# Side-chain edits in a nanobody against a PadR-domain protein

A protein surface that mixes charged, polar and nonpolar groups poses two problems at once: a binder must cover the hydrocarbon and find partners for the polar atoms it takes out of water. The surface here belonged to a transcription regulator PadR N-terminal domain-containing protein from Mycoplasmatota, and the binder was a 113-residue nanobody.

Target sequence: MNDNKNVIFGDTLRGYTEKIILSILSNEDLYGYKINKIIETRTNHSLIFNEATLYTTFQRLEKFGYITSYWVKNDNLPKKKYYAITKEGVSFLANCKFEWKRTKELIDLFL

Starting nanobody: QVQLVESGGGLVQPGRSLRLSCAASGYGVEYFTKAWYRQAPGKQRELVASISYAGSTKYADSVKGRFTISRDNGKNTVYLQMNSLKPEDTAVYYCNVGPQSYWGQGTQVTVSS

All structures and effects on binding were computed, and none was measured. Each variant was made from, and compared with, the parent sequence, meaning the best design up to that point. The first parent could not be placed on the target with confidence. Edits always refer to the nanobody, numbered sequentially along its chain rather than by an antibody scheme.

## 1. Y53→F + A54→D

The predicted consequence of Y53→F + A54→D for complex formation was a loss. The pair removed a hydroxyl from CDR2 and added a negative charge beside it. Neither parent nor variant had a reliable pose, so no contact could explain the loss, and the parent was kept.

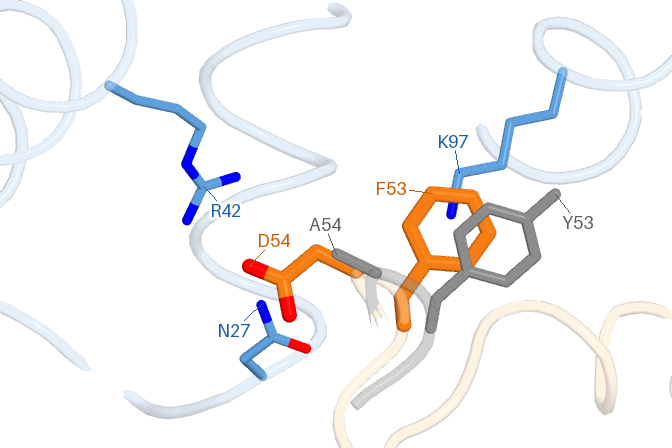
Y53→F + A54→D near target N27, R42 and K97, with the old binder laid onto the new pose, old side chains in gray, new ones in orange and target residues in blue. Only one of the repeated predictions is pictured each time, with dashes for its possible hydrogen bonds; the discussion ignores those that don't recur across predictions.

## 2. S56→E

Predicted binding by the S56→E variant trailed that of the parent sequence. A small CDR2 hydroxyl gave way to a longer, charged side chain that is costly to desolvate. Its surroundings remained uncertain, and the edit was dropped.

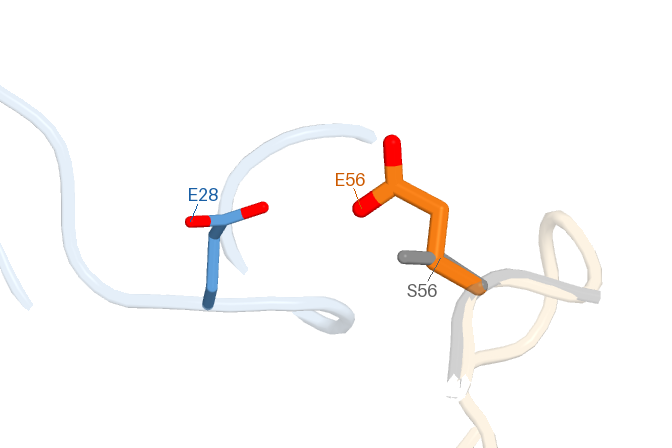
S56→E near target E28, with the old binder laid onto the new pose.

## 3. S56→L

Once S56→L was introduced, the nanobody was modelled as a weaker binder, again without a dependable pose. Since a charged and a nonpolar replacement had both lost ground, small size or the hydroxyl may have mattered. Serine stayed.

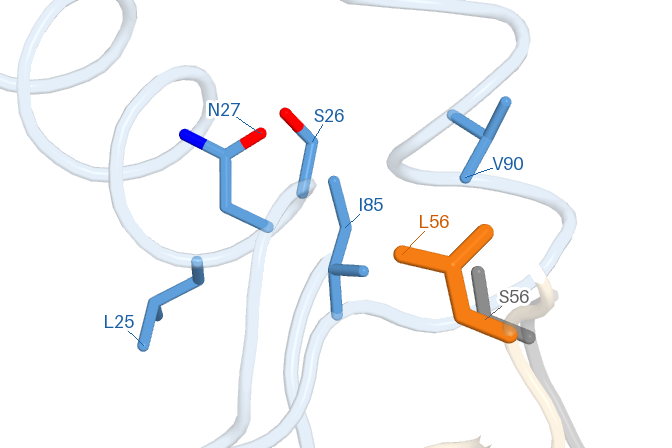
S56→L near target S26, N27 and I85, with the old binder laid onto the new pose.

## 4. Q100→P + S101→A

In the Q100→P + S101→A variant, predicted recognition of the target was poorer. The edits removed two polar side chains from CDR3 and put a second proline after P99, restricting the backbone. No trustworthy contacts pointed to a cause, and the pair was set aside.

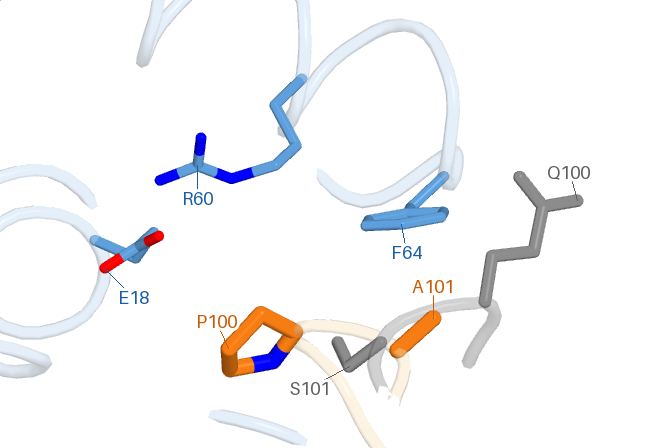
Q100→P + S101→A near target E18, R60 and F64, with the old binder laid onto the new pose.

## 5. Y31→L + Y53→M

It seemed that Y31→L + Y53→M left predicted affinity lower. Aliphatic side chains replaced a tyrosine in each of CDR1 and CDR2, giving up flat rings and hydroxyls. The complex stayed ill-defined, and both tyrosines were retained.

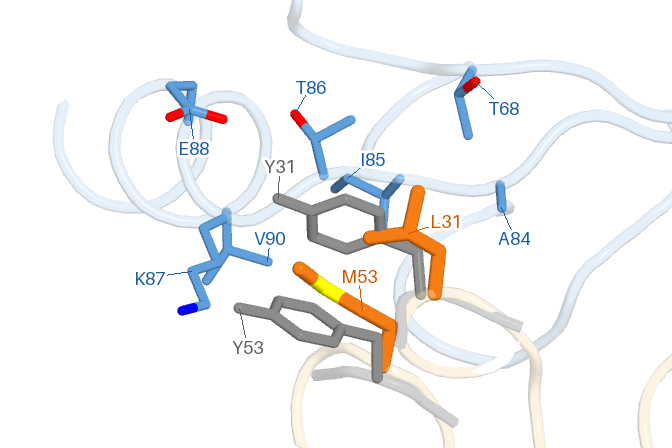
Y31→L + Y53→M near target T68, T86, K87 and V90.

## 6. F32→A + G98→F

For F32→A + G98→F, the model expected binding to hold about level. In effect, a phenyl ring moved from CDR1 to CDR3. With neither sequence confidently placed, the tie could not show whether the edits were neutral or cancelled out. The parent stood.

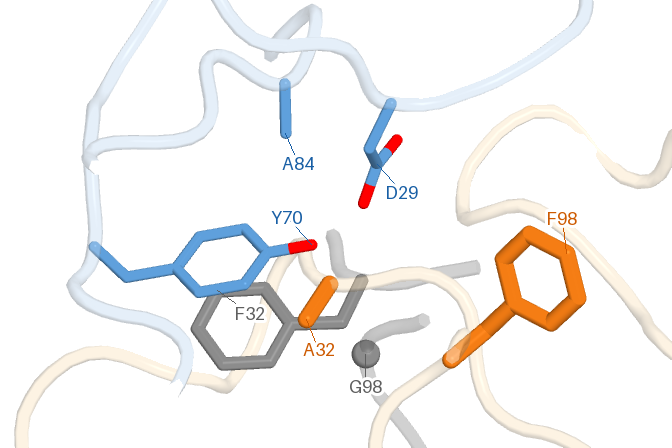
F32→A + G98→F near target D29, Y70 and A84.

## 7. Y31→W + S52→P

The computed effect of Y31→W + S52→P on complex formation was a loss. CDR1 received a larger ring, while CDR2 lost both a hydroxyl and a backbone NH. No reliable pose emerged to account for the result, and neither edit was kept.

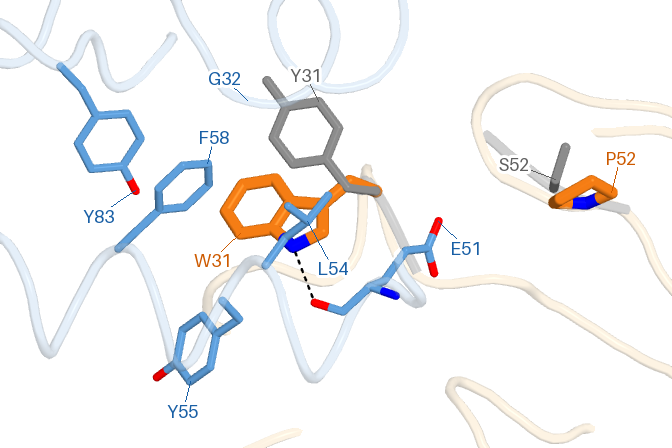
Y31→W + S52→P near target E51, Y55 and F58, with the old binder laid onto the new pose.

## 8. F32→K + S52→H

Modelled binding by the F32→K + S52→H variant fell short of the parent's. A flexible cation replaced the CDR1 phenyl ring, and an imidazole replaced a small CDR2 serine. Their partners on the target could not be established, and the variant was discarded.

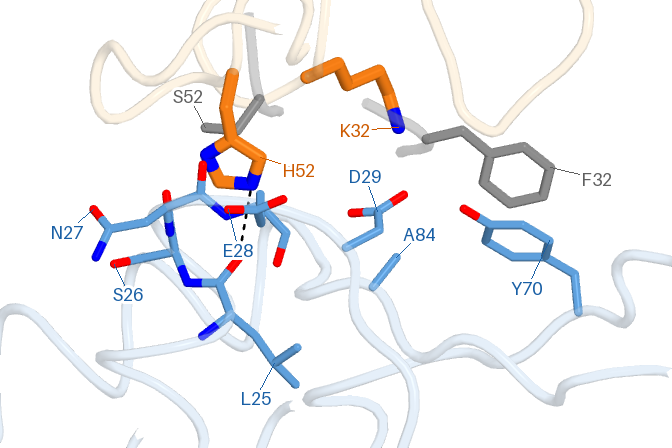
F32→K + S52→H near target S26, D29 and Y70.

## 9. P99→W

With P99→W in place, the nanobody became a weaker binder in the prediction. The edit freed the CDR3 backbone but added the bulkiest side chain available. The pose remained unresolved, leaving the cause open, and the edit was rejected.

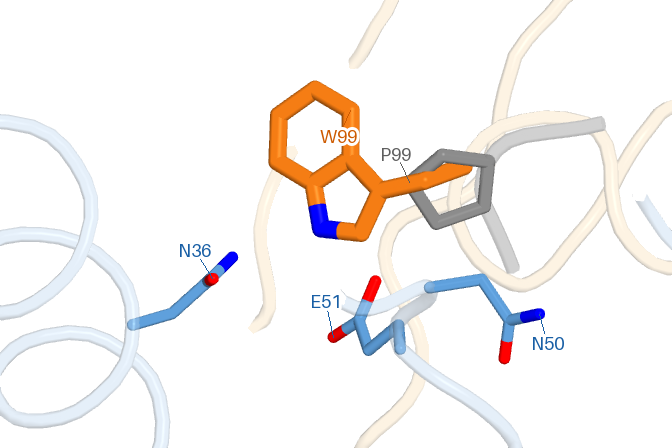
P99→W near target N36, N50 and E51, with the old binder laid onto the new pose.

## 10. Y53→E

In the Y53→E variant, computed recognition of the target was poorer. A carboxylate took the place of a broad aromatic surface in CDR2, with no credible interface before or after. The parent was unchanged.

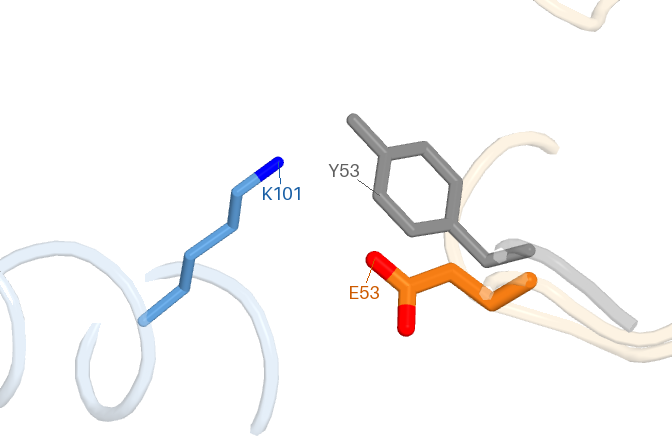
Y53→E near target K101, with the old binder laid onto the new pose.

## 11. Y53→S

Y53→S appeared to leave predicted affinity lower and was not adopted. Serine kept a hydroxyl but lacked the ring and its reach. Although contacts were still undefined, this suggested that a hydroxyl alone could not stand in for tyrosine.

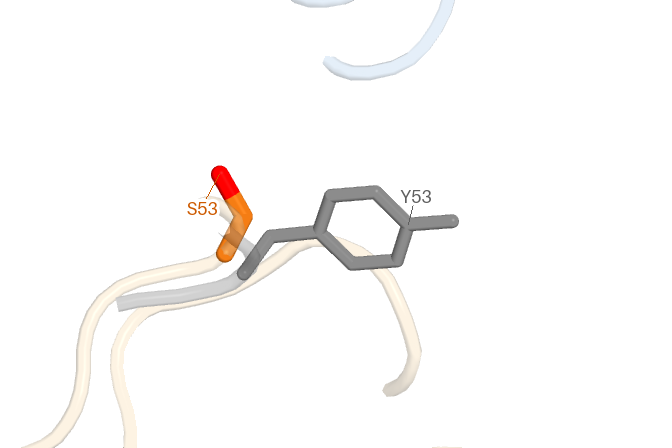
Y53→S, with the old binder laid onto the new pose and no target residue close enough to draw.

## 12. F32→Y

For F32→Y, the model expected binding to rise sharply. The complex now had a confident pose, in which CDR1 residue Y32 rested against Y70 on a target strand.

The only chemical change was one hydroxyl, yet no hydrogen bond was identified for it. A more polar ring edge may have suited a partly exposed position, but the contacts did not explain the size of the gain. This variant became the parent sequence.

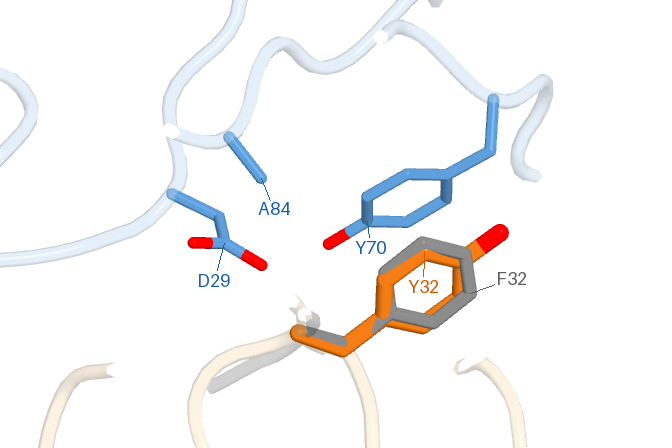
F32→Y near target D29, Y70 and A84.

## 13. P99→V

The predicted consequence of P99→V for complex formation was a gain. In CDR3, proline had packed against target D29, Y70 and Y82. Valine kept the packing with D29 and Y82, and traded that with Y70 for a hydrogen bond from its own backbone.

Valine has the backbone NH that proline lacks and favors extended conformations, which plausibly helped beside a target strand. Tryptophan also has an NH but had lost ground in the earlier background, so compact size may have counted too. V99 was carried forward.

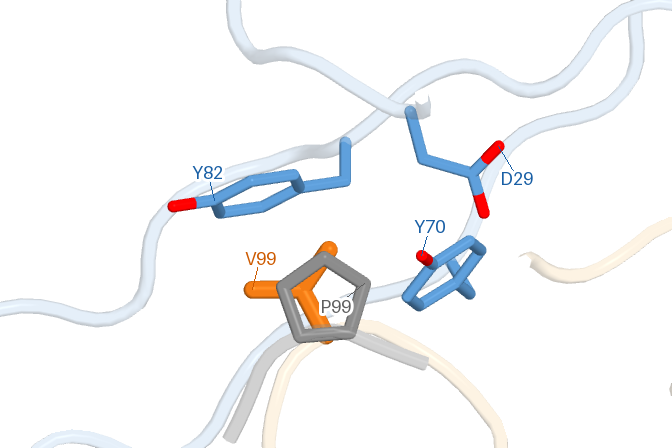
P99→V near target D29, Y70 and Y82.

## 14. Y31→R + Y32→F

Predicted binding by the Y31→R + Y32→F variant trailed far behind that of the parent sequence. Y31 had lain against target T68, T86 and K87, and Y32 against target Y70. After the edits, the pose was no longer reliable.

Arginine might have been repelled by target K87, but restoring the starting phenylalanine could have been enough by itself. The effects could not be separated, and the parent was kept.

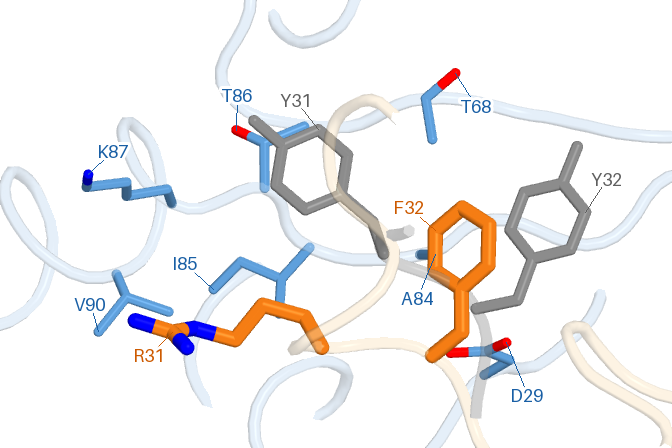
Y31→R + Y32→F near target D29, T68, T86 and K87.

## 15. Y32→G

Once Y32→G was introduced, the nanobody was modelled as a much weaker binder. Where tyrosine had packed against target Y70, glycine only grazed target D29, Y70 and A84. The neighboring binder residue T33 also lost its packing on target D29 and its hydrogen bond to that residue's backbone.

Removing the ring and loosening the chain probably unsettled this stretch of CDR1. Y32 was retained.

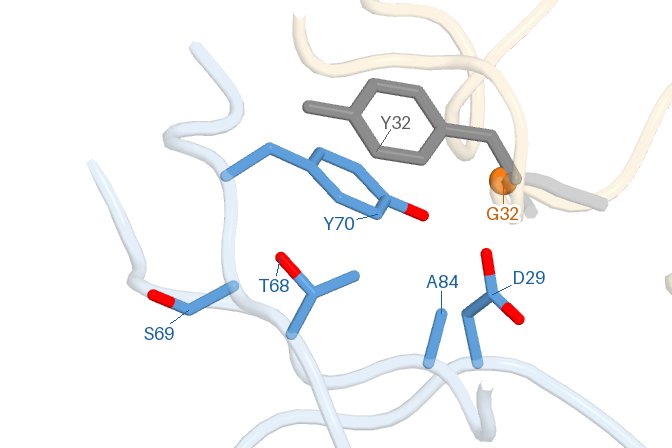
Y32→G near target D29, Y70 and A84.

## 16. Y53→Q + K58→H

In the Y53→Q + K58→H variant, predicted recognition of the target was far poorer. Y53 had covered target T86, K87 and V90 at the start of a helix, and K58 had formed a salt bridge with target E28. The variant could not be confidently placed.

Glutamine offers less nonpolar surface, and histidine is shorter than lysine and mostly uncharged at neutral pH. Either change could have been responsible, and both were dropped.

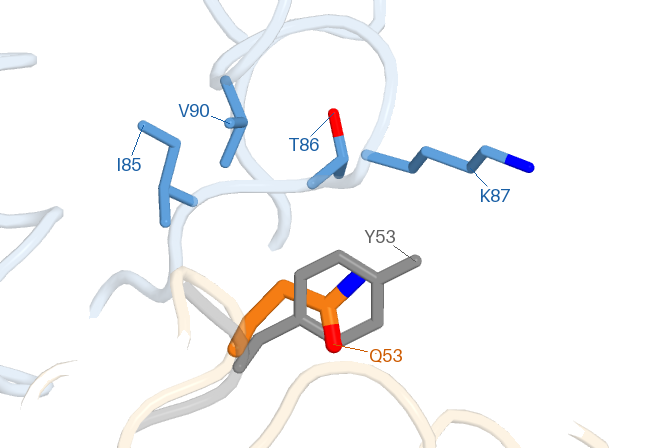
Y53→Q near target I85, T86, K87 and V90.

## 17. Y53→I

It seemed that Y53→I left predicted affinity much lower. The tyrosine's packing on target T86, K87 and V90 gave way to an uncertain pose, so hydrophobicity alone was evidently insufficient.

A long, flat ring can span a valine and the hydrocarbon stem of a lysine in a way that short, branched isoleucine probably could not. The hydroxyl may also have mattered, since the variant containing F53 had lost ground, albeit with a second edit. Y53 stayed.

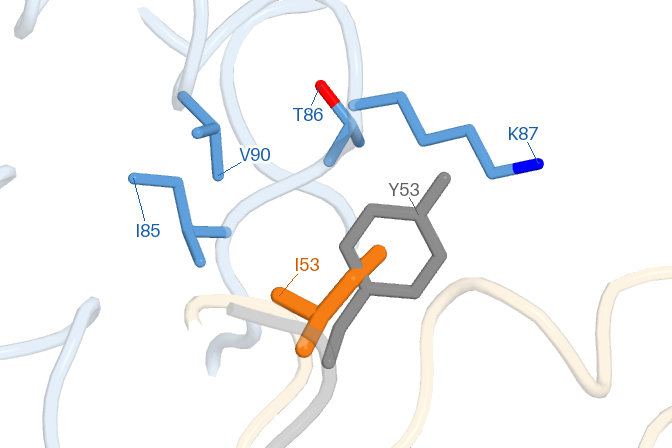
Y53→I near target I85, T86, K87 and V90.

## 18. T33→A + S101→A

For T33→A + S101→A, the model expected binding to rise. In CDR1, A33 gave up threonine's two side-chain hydrogen bonds to target D29 but kept the backbone hydrogen bond and the packing. In CDR3, S101 had only brushed target Y70, W71 and V72, whereas A101 packed against Y70.

A methyl group may have suited that ring better than a hydroxyl, and the threonine's bonds may not have repaid their desolvation cost. Neither edit was tested alone, and S101→A had earlier been part of a losing pair with Q100→P, so the credit could not be divided. Both were carried forward.

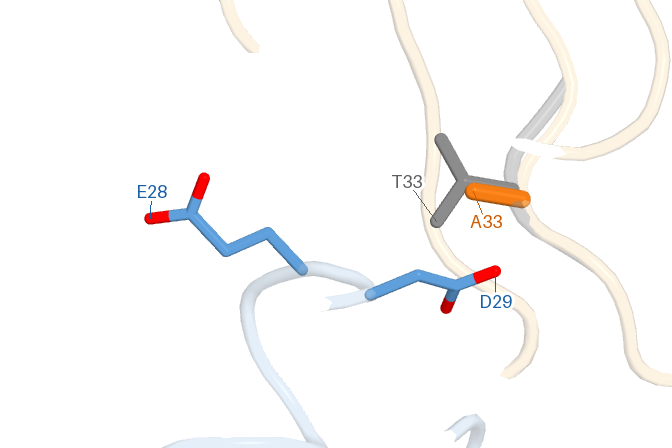
T33→A near target E28 and D29.

## The resulting design

The best design overall carried F32→Y + T33→A + P99→V + S101→A. It had a confidently modelled interface and was predicted to bind far better than the starting nanobody.

Final sequence: QVQLVESGGGLVQPGRSLRLSCAASGYGVEYYAKAWYRQAPGKQRELVASISYAGSTKYADSVKGRFTISRDNGKNTVYLQMNSLKPEDTAVYYCNVGVQAYWGQGTQVTVSS

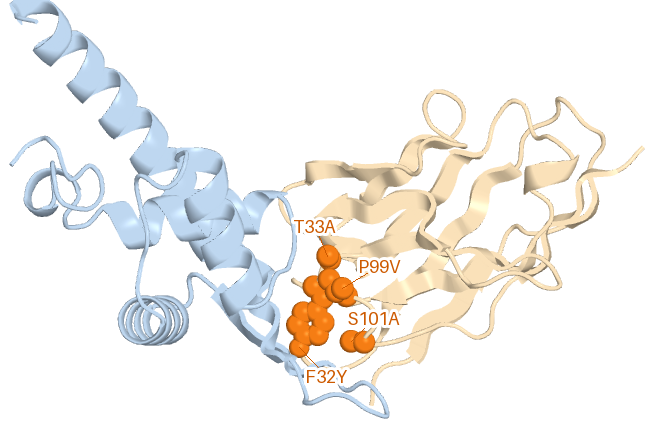
The whole final complex, with the target in pale blue, the binder in pale orange and side chains that differ from the start as orange spheres.

## What the target wants from a binder

The predictions favored three tyrosines on the binder: Y32 against target Y70, Y53 across target T86, K87 and V90, and Y31 over target T68, T86 and K87. Support was strongest for Y32 and Y53, because Y31 was only ever changed in pairs.

Around target D29 and Y70, they favored compact nonpolar residues. A33 and V99 combined packing with backbone hydrogen bonds, V99 also reached target Y82, and A101 lay against Y70.

The edge formed by target S26, N27 and E28 was met by small or charged CDR2 residues. S52 hydrogen-bonded to the S26 backbone, A54 packed on S26, S56 hydrogen-bonded to N27, and K58 paired with E28. Of these, only position 56 was edited alone.

The predictions disfavored phenylalanine or glycine at binder position 32, and every variant that replaced Y53. Glutamate or leucine at 56 and tryptophan at 99 also fared worse, although those comparisons lacked a reliable pose and are weaker guides.